The starting design was a helical minibinder of 80 residues, modelled against a tail assembly chaperone from Mycobacteriaceae.

Target sequence: MAKTAGRFYEIRKQLGDKPYVLTEDISIPPMPLAAREQWRKISAESVTARYLQSVALADGKKPATVDYTSRVERALIGDQYEACKALFADDARAWDIFITELLEFNKVAGTTSESGDADSEGNDDGDATPA

Starting binder sequence: MEEFYKDVERFAKDMDKLYNAINDEEKKKSAKKAADVLKELKDKLFEYEKSGGDEELEREVYSLIYKADRALDEFVKLLQ

Predicted complex (target, then binder):
Amino acid sequence: MAKTAGRFYEIRKQLGDKPYVLTEDISIPPMPLAAREQWRKISAESVTARYLQSVALADGKKPATVDYTSRVERALIGDQYEACKALFADDARAWDIFITELLEFNKVAGTTSESGDADSEGNDDGDATPA
Amino acid sequence: MEEFYKDVERFAKDMDKLYNAINDEEKKKSAKKAADVLKELKDKLFEYEKSGGDEELEREVYSLIYKADRALDEFVKLLQ
Repeated sequence: MAKTAGRFYEIRKQLGDKPYVLTEDISIPPMPLAAREQWRKISAESVTARYLQSVALADGKKPATVDYTSRVERALIGDQYEACKALFADDARAWDIFITELLEFNKVAGTTSESGDADSEGNDDGDATPA
Repeated sequence: MEEFYKDVERFAKDMDKLYNAINDEEKKKSAKKAADVLKELKDKLFEYEKSGGDEELEREVYSLIYKADRALDEFVKLLQ
């Protein structure tokens, strides 16, 4: 689009509308509104499905074969999902860190570190006016 | 979310029972982790509902949903 001026674009800049840059070739845009709703719905369904899988396996039965994992991750990552999976194919720990950072980048999940007692770590250094 | 809250309450109870029945230390630890996260999720869902949909509590709910999903995935993988 040739139009990059106006209040809509200023709001996007203020909100940090830049993509999550993973590599020079892979950037992940902020989730569209519809994708956020889809992620929320599928994530809740995934918990239910994984519970049912665990019960089936504990009983020595075959679990359901619905793949909620890729559906949840695809809702979060979007069109770059296949590229991201390929990039992280050999490092599950790095994948987990990436997903956590992407959740925080999109503000779809709060941080569990908010329960930490030292929430002033590093942030207060930039505070110019305490009152 | 009321129906999901009741489901999570049941999931937490059932995972706790499963934890108590497991003898393998690694599987038992994983089941306990899942049970604990599901209990946290249940409590946060209740808090969120009482708030009338507070946005910060909503984010905390979905953080716990993600944690529960990961903990259950780890447990499922150990059972396979």

All structures and outcomes described here were computed, so each verdict reflects a prediction about the interface and not a measured affinity.

The binder lay with its third helix along a helical stretch of the target running from W39 to A58. At one end, binder Y62 rested against target W39 and R40, while binder Y66 reached across to target I99 and L103. Binder E58 formed a salt bridge with target R40, and binder D69 and D73 both paired with target R50. Farther along, binder L72, F75, V76 and L79 covered the target surface between V47 and L57. The binder's first helix supplied a second row of side chains, F4, F11, D14 and L18, which followed the target from A44 to A58.

The first candidate, E56D+R59E, left predicted binding about the same as that of its parent, the best design so far and at this point the starting one. Both positions lay early in the third helix. Binder residue 56 had no stable contact with the target as either glutamate or aspartate. Binder R59 had leaned against K107 in a target loop, whereas E59 only grazed target A109. An acid might seem a better neighbour for a lysine than an arginine is, but no salt bridge appeared, and the edits were not kept.

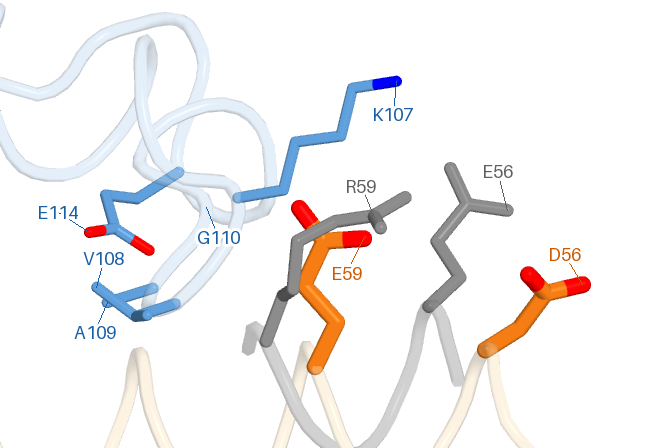
E56D+R59E near target K107, V108, A109, G110 and E114, with old side chains in gray, new ones in orange and target residues in blue. Dashes in these pictures mark polar contacts in a single prediction; the discussion ignores those that don't recur across predictions.

With V76P, predicted binding was weaker. Binder V76, late in the third helix, had fitted against target Q53, S54 and L57. Proline retained S54 and L57 but lost Q53, and binder L79, a turn farther on, lost its contact with target S54. Proline lacks the amide hydrogen needed for a helical hydrogen bond, and its ring crowds the preceding turn. A local distortion of the helix would therefore plausibly explain why the loss spread beyond the edited residue. Valine stayed.

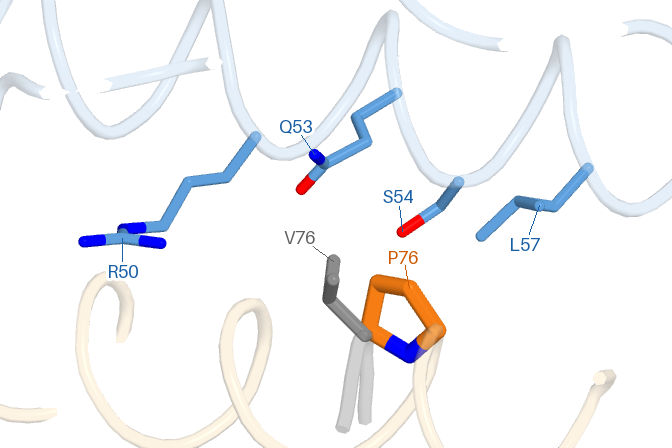
V76P beside target R50, Q53, S54 and L57.

F4L made no appreciable difference to predicted affinity. Near the start of the first helix, binder F4 had rested on target A44, which the smaller leucine scarcely reached. Elsewhere, a hydrogen bond from binder S63 to the backbone of target G110 disappeared. The result suggested that neither the phenylalanine contact nor that hydrogen bond had been contributing much, and the parent was retained.

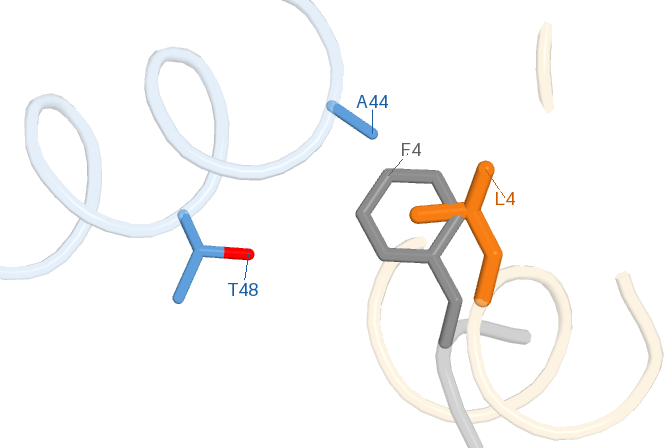
F4L with target A44 and T48.

Predicted binding was also essentially unchanged by R70V. Although binder position 70 belonged to the third helix, neither arginine nor valine engaged the target consistently from there. The hydrogen bond between binder S63 and target G110 was again lost without evident cost. A residue can sit on the main binding helix and still take little part in recognition, because successive side chains point in different directions. The edit was set aside.

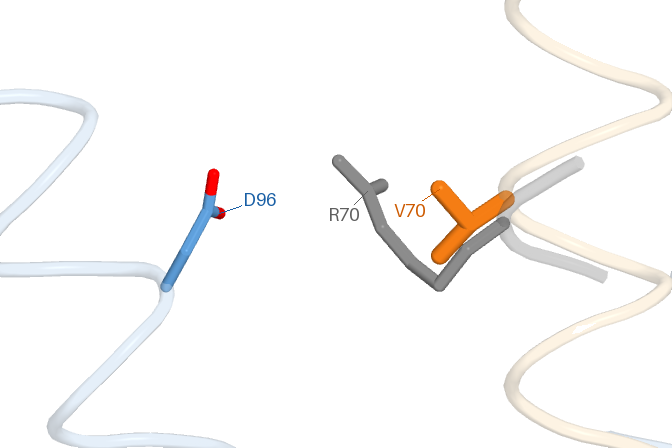
R70V shown with target D96.

F4W increased predicted affinity. Where phenylalanine had met only target A44, tryptophan lay against both A44 and V47. Small nonpolar side chains on a helix leave room for a broad ring, and the indole probably covered this patch more completely than either phenylalanine or leucine could. The gain came despite losses elsewhere: binder F11 gave up target V47, binder L79 gave up target S54, and binder S63 no longer formed its hydrogen bond to target G110. Which side chain covered the surface apparently mattered more than preserving every earlier contact. The F4W design became the parent.

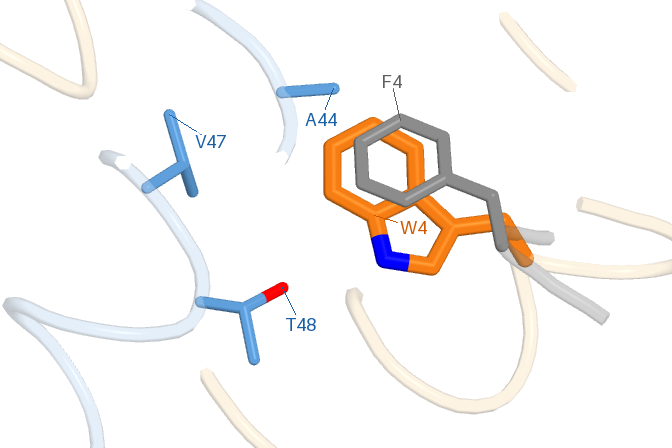
F4W alongside target A44, V47 and T48.

On this new parent, D73L had little effect on predicted binding. Binder D73, in the third helix, had both touched target R50 and formed a salt bridge with it. Leucine kept the contact without the charge pairing. Arginine offers a hydrocarbon stem as well as a charged tip, so nonpolar contact may have made up for the lost bridge, particularly with binder D69 still available to pair with the charge. The parent remained as it was.

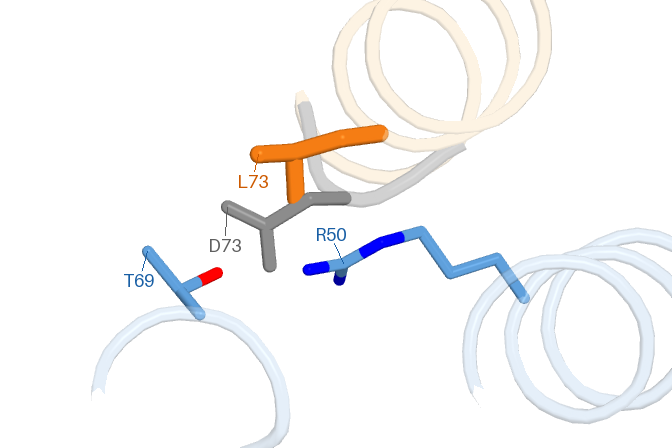
D73L with target R50 and T69.

The candidate D14Q+E58N was predicted to bind about as well as the parent. In the first helix, binder Q14 stayed against target Y51 but lacked the hydrogen bond that aspartate had made. In the third, binder N58 replaced the salt bridge to target R40 with a hydrogen bond. The bond from binder S63 to the backbone of target G110 also returned. Neither negative charge seemed essential, although opposing effects of the two edits could have cancelled. Neither was carried forward.

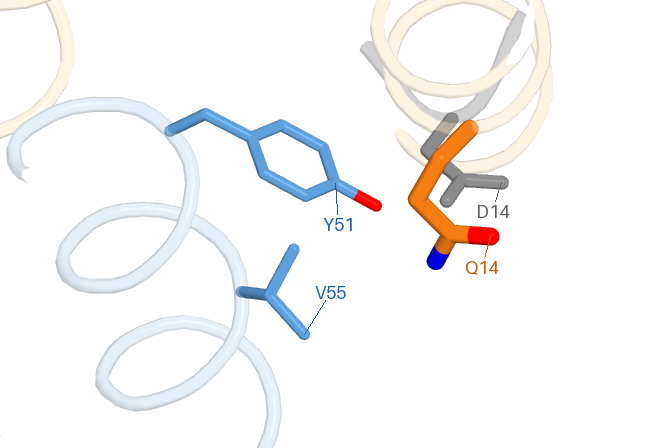
D14Q next to target Y51 and V55.

L18I neither raised nor lowered predicted affinity to any clear degree. Binder L18, on the first helix, had contacted target A58, and isoleucine reached target V55 as well. The two side chains have the same size and differ in where they branch, so the edit probably redistributed a similar amount of nonpolar surface. Leucine was retained.

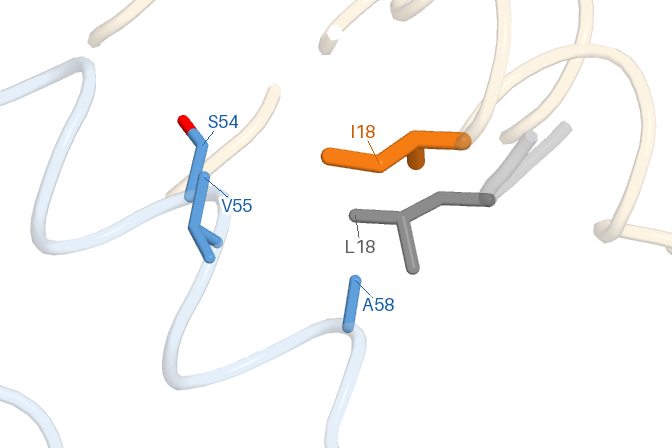
L18I near target S54, V55 and A58.

Predicted binding held steady with V76I. Isoleucine preserved the valine's contacts with target Q53, S54 and L57, and its extra carbon extended the reach to target R50. Taken with the proline result, this suggested that binder position 76 needed a nonpolar residue compatible with a regular helix, and that valine already supplied enough bulk. The edit was not adopted.

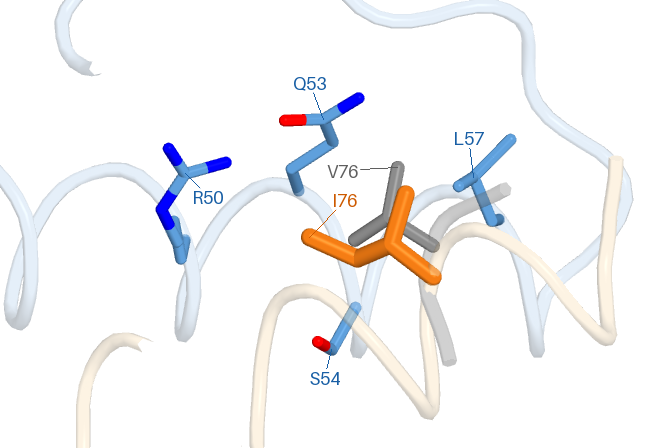
V76I among target R50, Q53, S54 and L57.

E56G gave much the same predicted affinity as the parent. Binder E56 had made no lasting contact, and glycine merely brushed target T112. Glycine usually destabilizes helices, but any such cost early in the third helix did not show in the outcome. Like the earlier aspartate, it indicated that this side chain mattered little to the interface, and glutamate remained.

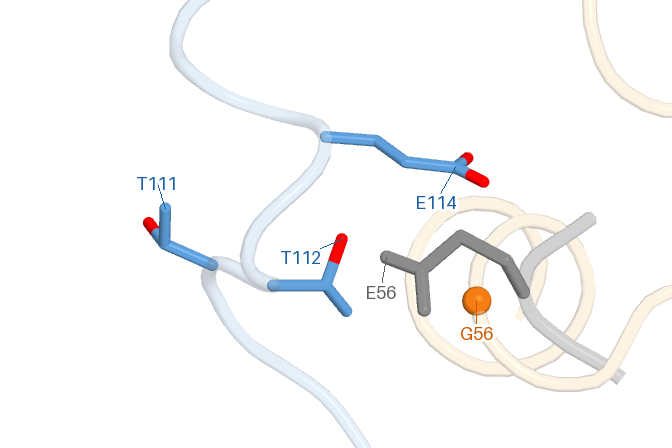
E56G with target T111, T112 and E114.

K44R+Y62I was predicted to impair binding severely. Binder position 44, on the second helix, had no steady contact with the target before or after the edit. On the third helix, binder I62 still met target W39 and R40, as tyrosine had, and added target V108. However, the binder shifted on the target, and binder Y66 exchanged its contact with target I99 for one with W39. A flat aromatic ring suits tryptophan and arginine neighbours in a way that a short, branched side chain cannot easily reproduce. Loss of Y62 was thus the likelier cause, though neither edit was tested alone. Both were rejected.

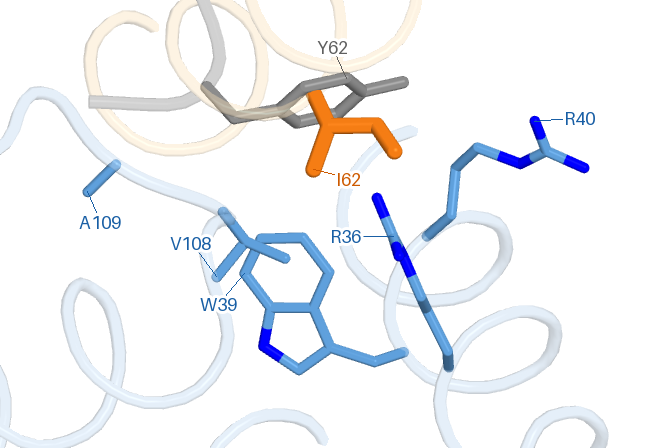
Y62I with target R36, W39, R40, V108 and A109.

With Y66L+D73L, predicted binding was stronger. In the middle of the third helix, binder Y66 had lain against target I99 and L103. Leucine kept L103 and met target W39 in place of I99. Binder L73 again touched target R50 without a salt bridge. Since D73L alone had changed little on the same parent, the comparison pointed to Y66L, acting either by itself or together with L73. Leucine is compact, wholly nonpolar and favourable in helices, and it may have fitted between target W39 and L103 more comfortably than the longer tyrosine with its hydroxyl. Both edits joined F4W in the new parent.

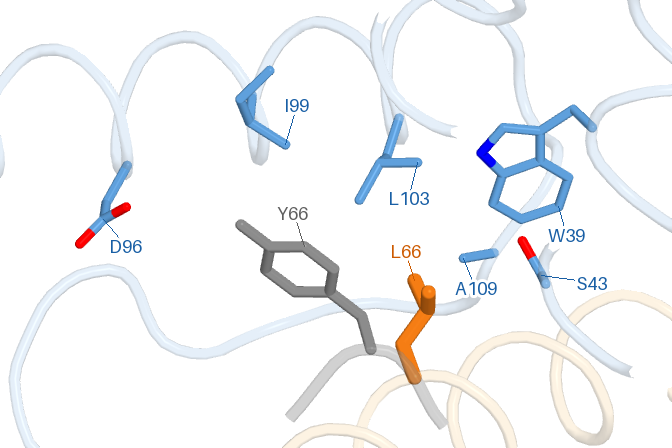
Y66L amid target W39, S43, D96, I99, L103 and A109.

R59Y left predicted affinity close to that of this parent. By now binder R59 lay along the target loop at K107, V108 and A109. Tyrosine maintained those contacts, extended to target G110 and formed a hydrogen bond with its backbone. The contacts alone did not explain why this brought no benefit, although a hydrogen bond to an exposed loop often does little more than replace one to water. Arginine was kept.

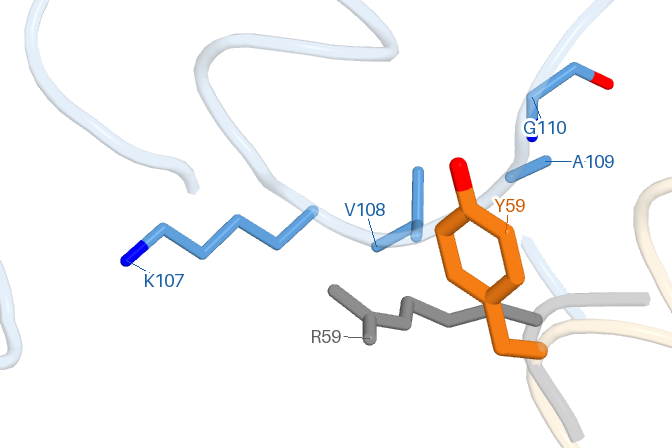
R59Y beside target K107, V108, A109 and G110.

L79V produced no clear change in predicted binding. At the end of the third helix, binder L79 had spanned target L57 and A58, while the shorter valine reached only L57. The contact with A58 appeared dispensable, perhaps because binder L18 also covered that residue. The parent stood.

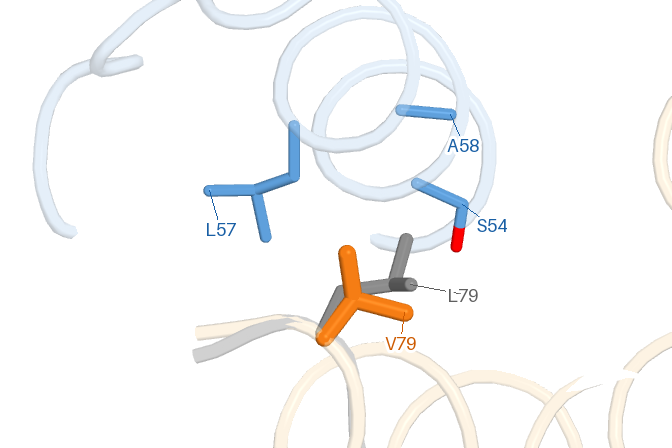
L79V with target S54, L57 and A58.

For L79E, predicted affinity was likewise about level with the parent's. Glutamate lost target A58 and stayed against target L57. Burying a charge in a nonpolar interface is normally costly, so the tolerance suggested a position open to solvent, where the methylene groups could touch the target while the carboxylate faced water. This edit was also dropped.

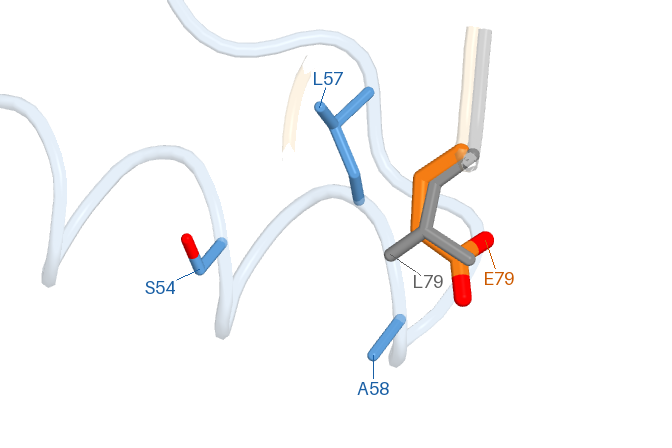
L79E near target S54, L57 and A58.

L79S was predicted neither to improve nor to impair binding noticeably. Even the small, polar serine remained in touch with target L57, again without A58. With branched, charged and small polar replacements all tolerated, binder position 79 behaved like part of the rim of the interface, in contact with the target but with little preference among side chains. Leucine stayed in place.

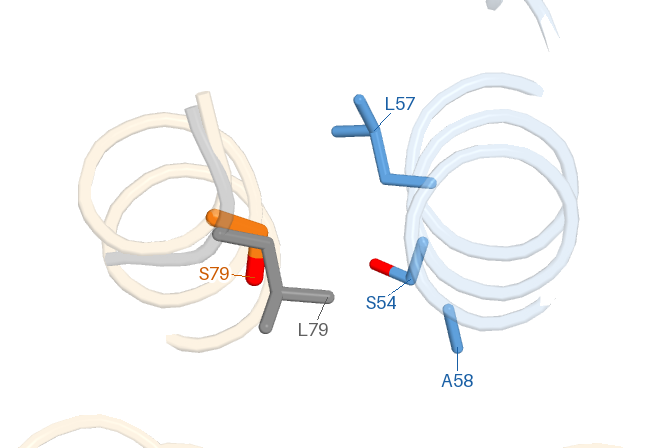
L79S alongside target S54, L57 and A58.

The best design overall was F4W+Y66L+D73L. Its predicted binding was far stronger than that of the starting design, and its interface was modelled with confidence.

Final binder sequence: MEEWYKDVERFAKDMDKLYNAINDEEKKKSAKKAADVLKELKDKLFEYEKSGGDEELEREVYSLILKADRALLEFVKLLQ

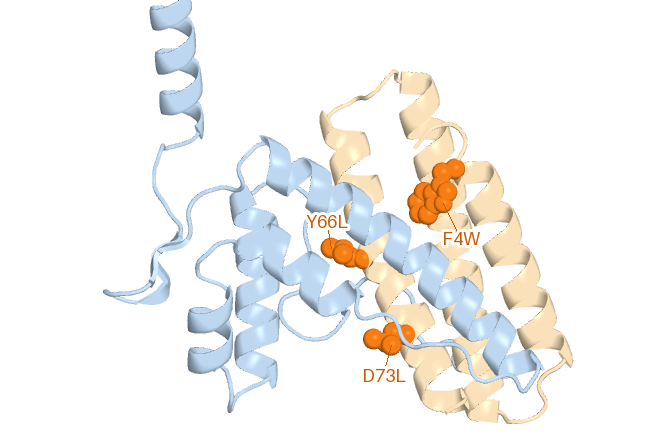
The final complex, with the target in pale blue, the binder in pale orange and the side chains from F4W+Y66L+D73L as orange spheres.

The predictions favoured a binder that covered the target helix from W39 to A58 with two rows of well-fitted, mostly nonpolar side chains. The preferred size depended on the site: a broad tryptophan at binder position 4, over target A44 and V47, and a compact leucine at position 66, tested only together with L73, against target W39 and L103. They also favoured keeping tyrosine at binder position 62, beside target W39 and R40, and valine or isoleucine at position 76, against target Q53, S54 and L57. Binder F11, I65, L72 and F75 filled out the nonpolar face, and binder D69 bonded to target S46 and R50, though none of these was varied.

Binder positions 56, 59, 70 and 79 accepted quite different side chains, and the acids at 14, 58 and 73 proved replaceable. Additional contacts with the target loop around G110 brought no predicted gain. The changes to avoid were proline within the binding helix at position 76 and, most probably, exchanging the aromatic ring at position 62 for a branched aliphatic side chain.